Designing an antibody Fv against a biotin carboxyl carrier protein

The target was a bacterial biotin carboxyl carrier protein of acetyl-CoA carboxylase: MWATPVAEGKTINSPIVGVFYAAPSPDSNPYVSVGQKISKGDTICIVEAMKCMNEIQSELDGEVTEVLVKDGDLVEYGQPLFRVK

The starting Fv, numbered sequentially along each chain, was: VH: QVQLVQSGAEVKETGESLNISCKVSGNTDNEHFISWVRQMPGNGLEWMGRIYLAYSVINYRPSFQGHVTISADKSTSTAYLQWRSLKASDTAMYYCARSILELSEEIDKIPYTYIWGQGTMVTVSS VL: EIVMTQSPLTLPVTPGAPASISCRSSQSLEINEDYTLLDWYLQKPGQSPQLLIYLGSNRASGVPDRFSGSGSGTDFTLKISRVEAEDVGVYYCMQFLEQHDFGQGTRLEIK

The predicted pose of the binder on its target:
């Protein structure tokens, strides 16, 4: 059993392939920002696939420490999107 | 200038365990996937699964899940493919490949590219 | 799982002649009309695979312009305008919409 830092081991990963957007529209603020506390079930981004805007919900409680991708990026299934501590 | 260097060829017997490695050199930020691809003698390429090095996020092809273990040591930028008990049907060439999924309007990187290791030949005799 | 079907499986070609390799996927590989999630790889005899075409139609660095990729939806084609001896090997399409799936490979041979 290790005392490895937990903060490095937690990420929220994309459940689908698609185009990442941090905000609900180009004119809106991002759903979450670095330093923001989030709860399980909070909407944190959109991944657009097959002409559908899929809202992605957090599977974790915690604080967002890093946003790992940019608007317009194509992300694949399982790709880390956010780091959470 | 990124290179993937795999561990050397292995000759093993059925029932033995095995751990083969794939070390990434050059660019070692660990923010990328490493995939494992099997090529059985005389056959095509078969994706087995992958790991995102920085956070050990692992995806398996269902047919390989439970039969192999993919892992990583991010302090050495090394991915591993492990068997608990080898079978003769595990005789194959195993490649690791760095898969990149980075698209940006301002980046000239090649998305969805594999940069391949040299391969590790595993021979399992009964 | 996305089934990737290549044809032909063996392609004998006269030097200097054109060649065409088909790849069909069991579901669309298009995302937002901007991205075709399909790569083409060549494995020359005794070598690791190497990237030829990414995102359906983009040539990788150092790949000669006699190679071209086209197609959309579920039907994709790799063309070689004039086959050279160095083009011998096995050509694979690969999808990465989901778990990465390769086609069976097309062995290009000089006849």
């Amino acid at each position: 059993m290790w005392a490895t830092p937990v903060a490095e081991g937690k990420t929220i990963n994309s459940p689908i392939v698609g185009v990442f957007y941090a905000a609900p529209s180009p004119d809106s603020n991002p759903y979450v920002s670095v330093g923001q506390k989030i709860s399980k079930g909070d909407t944190i981004c959109i991944v657009e696939a097959m002409k559908c805007m899929n809202e992605i919900q957090s599977e974790l409680d915690g604080e967002v420490t890093e946003v790992l991708v940019k608007d317009g990026d194509l992300v694949e299934y399982g790709q880390p999107l956010f780091r959470v501590k | 200038q990124v290179q993937l260097v795999q561990s050397g060829a292995e000759v093993k017997e059925t029932g033995e365990s095995l751990n083969i490695s794939c070390k990434v050199s050059g660019n070692t930020d660990n923010e990328h996937f490493i995939s494992w691809v099997r090529q059985m003698p005389g056959n095509g390429l078969e994706w087995m699964g992958r790991i995102y090095l920085a956070y050990s996020v692992i995806n398996y092809r269902p047919s390989f899940q439970g039969h192999v273990t993919i892992s990583a040591d991010k302090s050495t930028s090394t991915a591993y493919l492990q068997w608990r008990s080898l079978k003769a049907s595990d005789t194959a060439m195993y490649y690791c490949a760095r898969s990149i999924l980075e698209l940006s309007e301002e980046i000239d990187k090649i998305p969805y590219t594999y940069i391949w290791g040299q391969g590790t030949m595993v021979t399992v005799s009964s | 799982e996305i089934v990737m079907t290549q044809s032909p499986l063996t392609l004998p070609v006269t030097p200097g002649a054109p060649a065409s390799i088909s790849c069909r996927s069991s579901q669309s590989l298009e995302i937002n009309e901007d991205y075709t999630l399909l790569d083409w790889y060549l494995q020359k005899p005794g070598q690791s695979p190497q990237l030829l075409i990414y995102l359906g139609s983009n040539r990788a660095s150092g790949v000669p312009d006699r190679f071209s990729g086209s197609g959309s939806g579920t039907d994709f084609t790799l063309k070689i305008s004039r086959v050279e001896a160095e083009d011998v090997g096995v050509y694979y399409c690969m999808q990465f919409l989901e778990q990465h799936d390769f086609g069976q490979g097309t062995r290009l041979e000089i006849k």

Every structure and binding outcome described here came from computation, not experiment.

The first step combined VH Y52F with VL S28T and L37S, and its rank was essentially unchanged. VH F52 lay against target P80 just as the tyrosine had, suggesting that the hydroxyl was dispensable. VL S37 gave up the leucine's contacts with target V17 and L74, but VL I31 settled against V17, perhaps compensating. The starting Fv remained the working design.

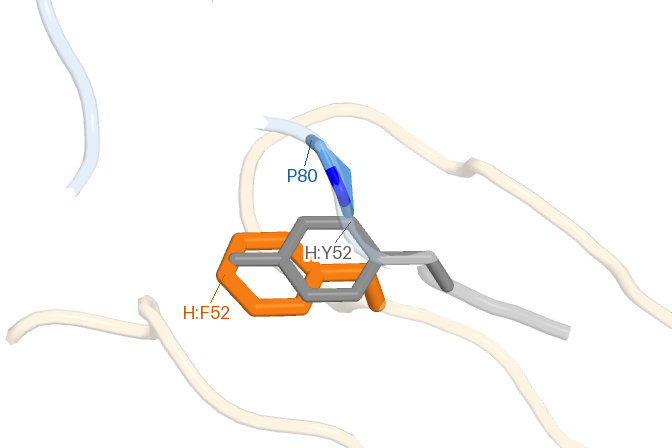
VH Y52F beside target P80, with the old side chain gray, the new one orange and target residues blue. Throughout, dashed lines are the polar contacts of just the one model drawn; the discussion ignores those that don't recur across predictions.

VH F33P and Y55F, together with VL I31S and L37M, ranked far lower. No reliable binding mode emerged, so the cause was uncertain. Proline removed a ring that had rested on target E76 and Q79, while VH F55 lacked the hydroxyl needed to keep the tyrosine's hydrogen bond to target R83.

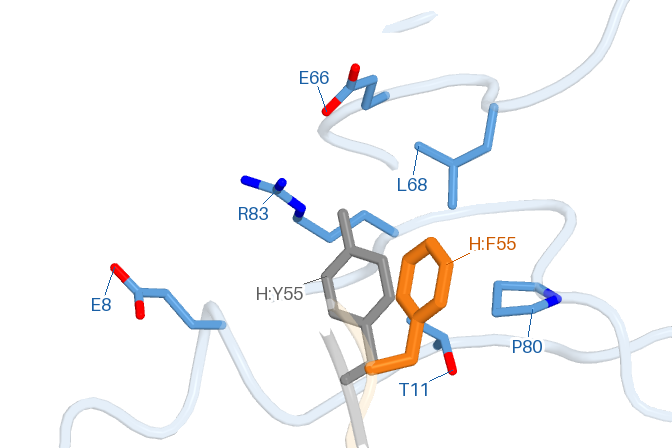
VH Y55F, overlaid on the earlier pose, near target T11, L68, P80 and R83.

The pair VH Y55D and E102R was predicted to boost binding greatly and entered the working design. In CDR-H2, D55 traded the tyrosine's broad packing for a salt bridge with target R83, while still touching T11. In CDR-H3, R102 hydrogen-bonded to the backbone of target L68, where the glutamate had made no lasting contact. The pose shifted, and VH E31 also paired with R83. Better charge matching was a plausible explanation, although neither edit was tested alone.

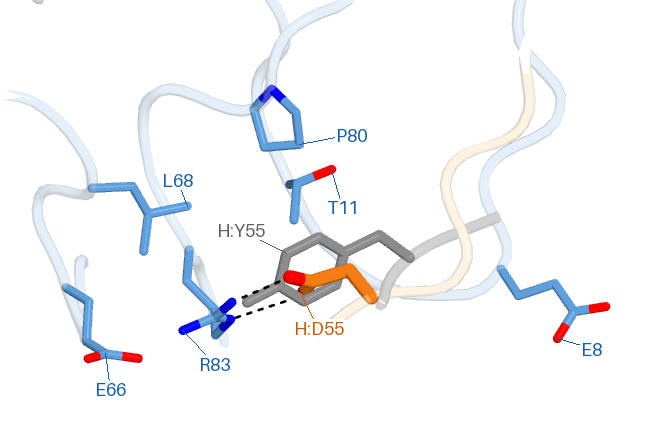
VH Y55D with target T11, L68, P80 and R83.

VH V57D with VL N32Y was computed to be highly unfavorable, and the complex could not be placed reliably. The valine had touched target P80, a nonpolar partner ill suited to aspartate. The asparagine had hydrogen-bonded to the backbone of target M50 and K51, an arrangement that a bulky ring might have disrupted.

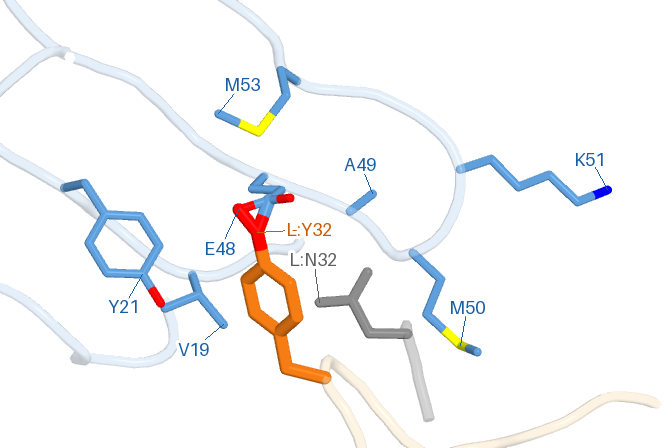
VL N32Y near target E48, A49, M50 and K51.

The next step, VH Y52W, L101I and Y114V plus VL Q99N, ranked higher, and all four edits were carried forward. The larger ring of VH W52 covered target Q79 as well as P80, and VH I101 touched both L74 and E76, where the leucine had reached only E76. VH 114 and VL 99 made no stable target contact before or after. Broader packing probably helped, though the pose also moved.

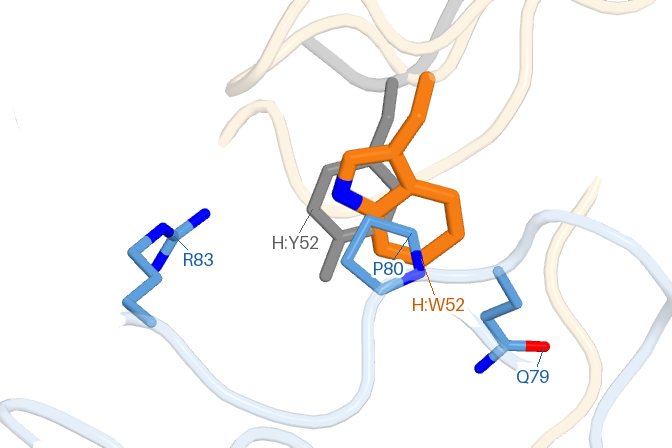
VH Y52W beside target Q79, P80 and R83.

Combining VH E31R, N59Y and I101W with VL Y35H was predicted to diminish binding. VH R31 gained a salt bridge to target E66, but now faced R83 with a like charge instead of pairing with it. VL H35 lost the tyrosine's contact with target V19, and the salt bridge from VL E33 to target K51 disappeared. These losses may have outweighed a new hydrogen bond from VH Y59 to the backbone of target G78. VH W101 kept the isoleucine's partners.

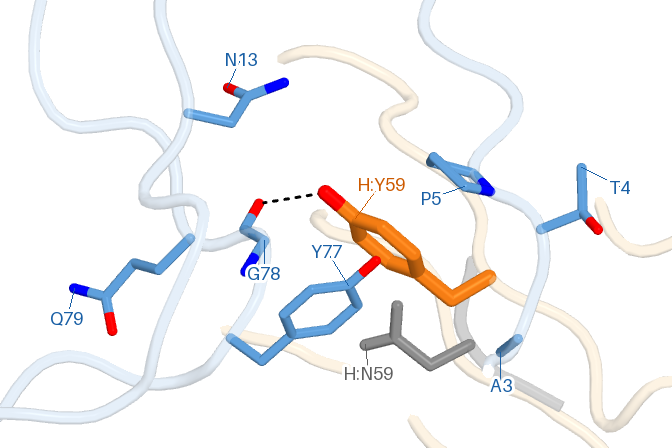
VH N59Y near target P5, Y77 and G78.

VH F33W and VL E33D left the rank about level and were not adopted. The tryptophan hydrogen-bonded to target E76, which phenylalanine could not do, and lay against G78 and Q79. The shorter VL D33 kept the salt bridge to target K51 but lost its packing there.

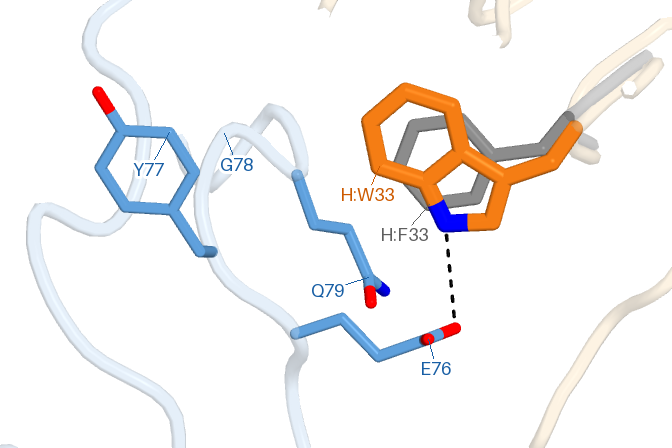
VH F33W with target E76, G78 and Q79.

A much lower rank followed VH D55G and S104R with VL I31H and F96I. Without a trustworthy pose, only the former contacts offered clues. Glycine removed a carboxylate that had paired with target R83, and histidine put a polar ring where isoleucine had met target V17 and G18. VH S104 had bonded to target D73 through backbone, whereas VL F96 had only grazed E76.

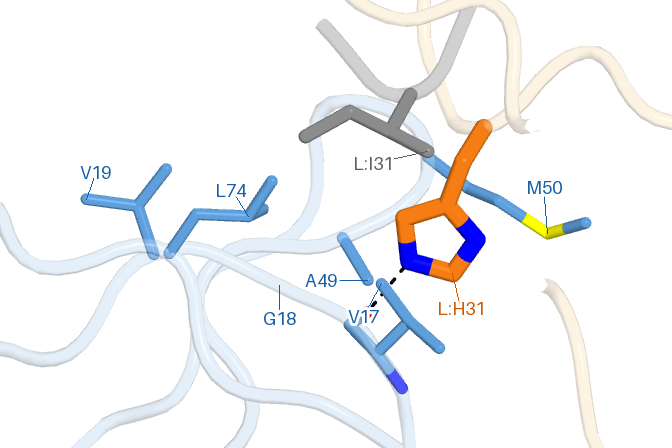
VL I31H near target V17, G18 and M50.

VH W52N and I101V with VL E30W were computed to be strongly unfavorable, again with no dependable pose. Both VH edits shrank side chains that had covered target Q79 and P80, or L74 and E76, so lost packing was one possibility. The VL edit added bulk at a position that had only brushed target M50.

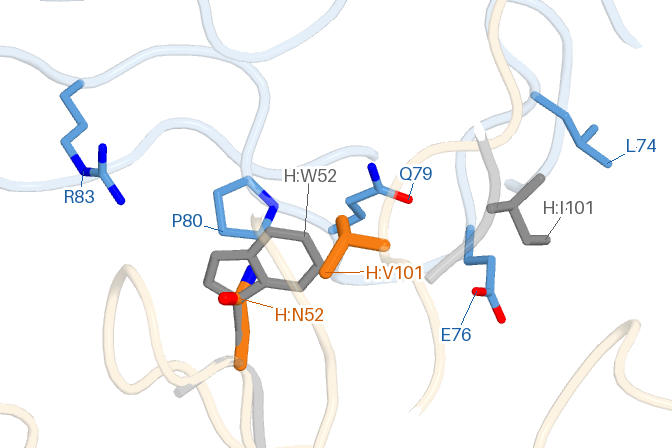
VH W52N and I101V, overlaid on the earlier pose, near target L74, E76, Q79 and P80.

VH E31N with W52Y also ranked far lower and yielded no credible complex. Asparagine could not preserve the salt bridge to target R83, and tyrosine offered less surface to Q79 and P80. Since earlier designs had docked with tyrosine here, the lost charge, or the two losses together, seemed the likelier cause.

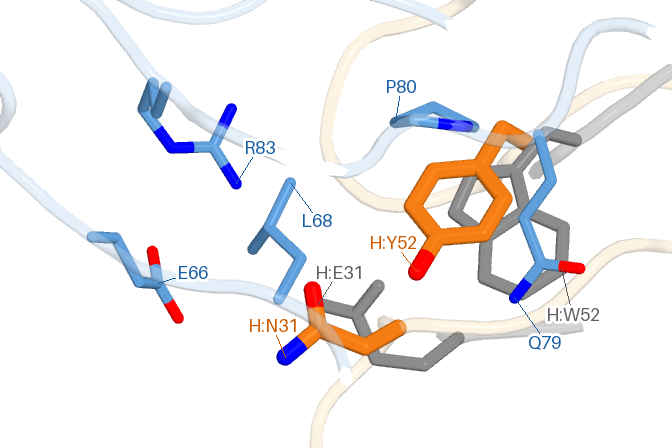
VH W52Y and E31N near target Q79, P80 and R83.

The edits VH F33Q and D55Q were predicted to diminish binding. VH Q33 hydrogen-bonded to target E76 but gave up the ring's packing. Neutral VH Q55 lay against target L68 and P80, and R83 lost its salt bridges to both VH 55 and VH 31. The new contacts apparently could not make up for these losses.

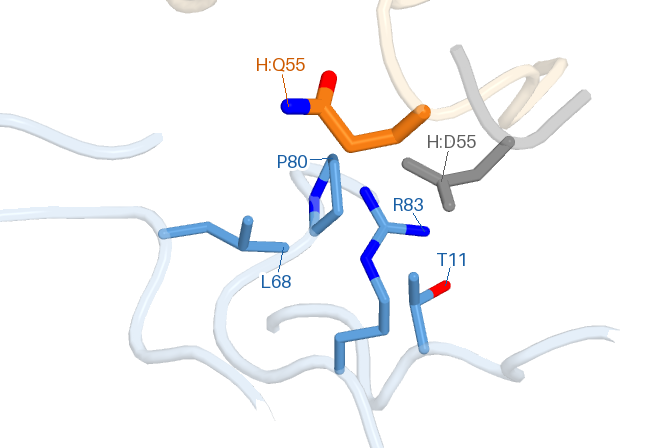
VH D55Q with target T11, L68, P80 and R83.

Three CDR-L1 edits, VL E30Q, E33D and L37V, were computed to be favorable and joined the working design. The contacts did not explain the gain. VL Q30 still only skimmed target M50, D33 no longer formed a salt bridge with target K51, and V37 touched target V17 more lightly than leucine had.

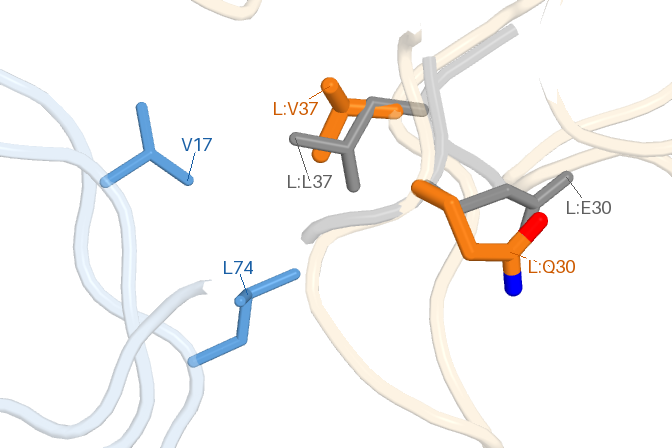
VL L37V and E30Q, with target V17 and L74.

VH I100V, S104D and I107T made no appreciable difference to the rank and were set aside. None of these CDR-H3 positions held a persistent target contact on either side of this comparison, which probably explained the tolerance.

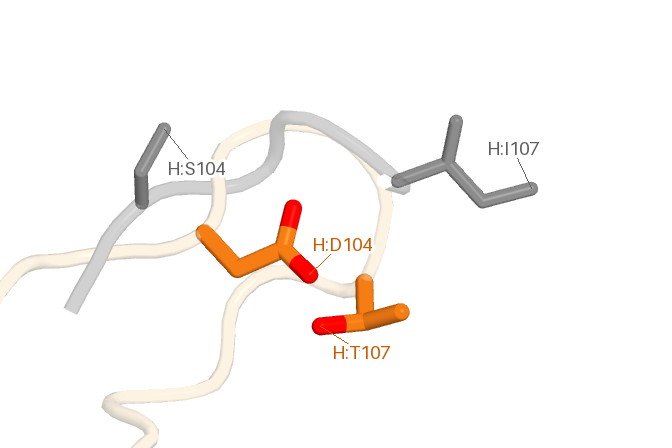
VH S104D and I107T, with no target residue close enough to be drawn.

VH F33W paired with N59Y ranked higher, and both were kept. VH W33 again hydrogen-bonded to target E76 and rested on G78 and Q79. VH Y59 retained the asparagine's contact with target Y77, extended it to G78 and hydrogen-bonded to that glycine's backbone, which no side chain shields. Each edit had appeared earlier in other company without a net gain, so the benefit could not be assigned to either alone.

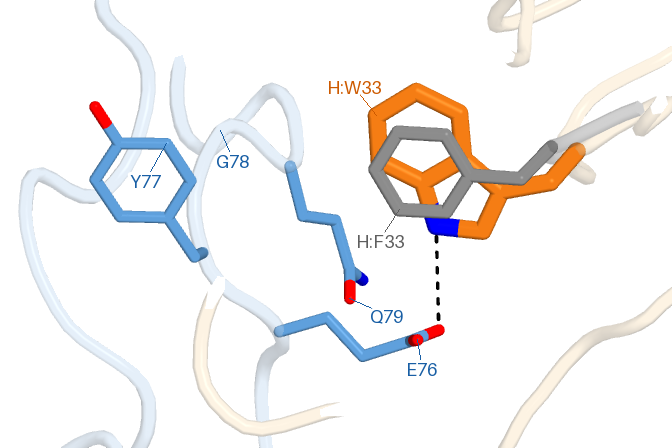
VH F33W beside target E76, Y77, G78 and Q79.

VL I31S with Y35R was computed to be unfavorable. VL S31 kept the backbone hydrogen bond to target M50 but lost the isoleucine's packing on V17 and A49. VL R35 scarcely reached target V19, whereas tyrosine had covered V19 and L74. Polar replacements seemed a poor match for this hydrophobic patch, and the bonds from VH R50 to target E76 and VH Y59 to target G78 were lost too.

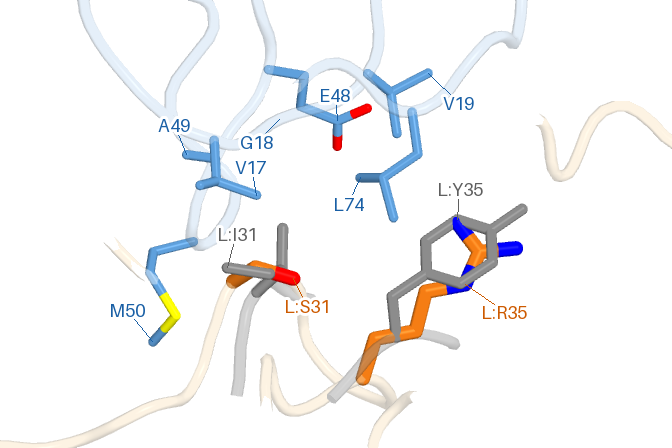
VL I31S and Y35R near target V17, V19, A49, M50 and L74.

The best design overall, which ranked far higher than the start and had a confidently modelled interface, was the one obtained with VH F33W and N59Y: VH: QVQLVQSGAEVKETGESLNISCKVSGNTDNEHWISWVRQMPGNGLEWMGRIWLADSVIYYRPSFQGHVTISADKSTSTAYLQWRSLKASDTAMYYCARSIIRLSEEIDKIPYTVIWGQGTMVTVSS VL: EIVMTQSPLTLPVTPGAPASISCRSSQSLQINDDYTVLDWYLQKPGQSPQLLIYLGSNRASGVPDRFSGSGSGTDFTLKISRVEAEDVGVYYCMQFLENHDFGQGTRLEIK

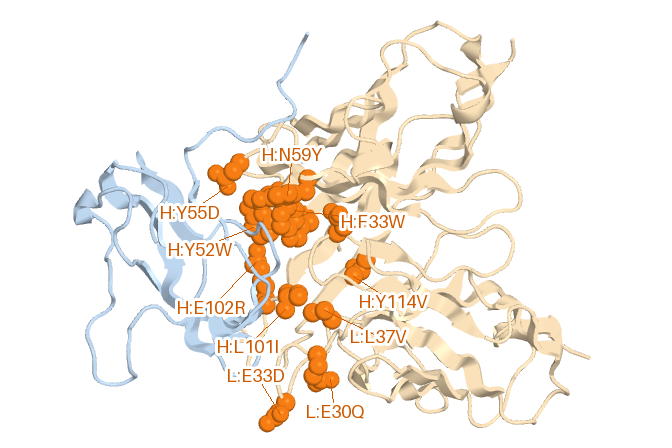
The final complex, with the target pale blue, the binder pale orange and side chains that differ from the start as orange spheres.

For this target, the predictions favored three features. The first was acidic side chains at VH 31 and 55, facing target R83. The second was large aromatics at VH 33, 52 and 59 along target E76 to P80, with hydrogen-bond donors for E76 and the G78 backbone, and VH R50 pairing with E76. The third was hydrophobic cover for target V17, V19 and L74, supplied by VL I31, Y35, L55 and L97 and VH I101.

The predictions argued against neutralizing or reversing the charges facing target R83, shrinking the aromatics at VH 33 and 52, and placing polar side chains at VL 31 and 35. Because every step changed several residues, these preferences were inferences from combinations of edits.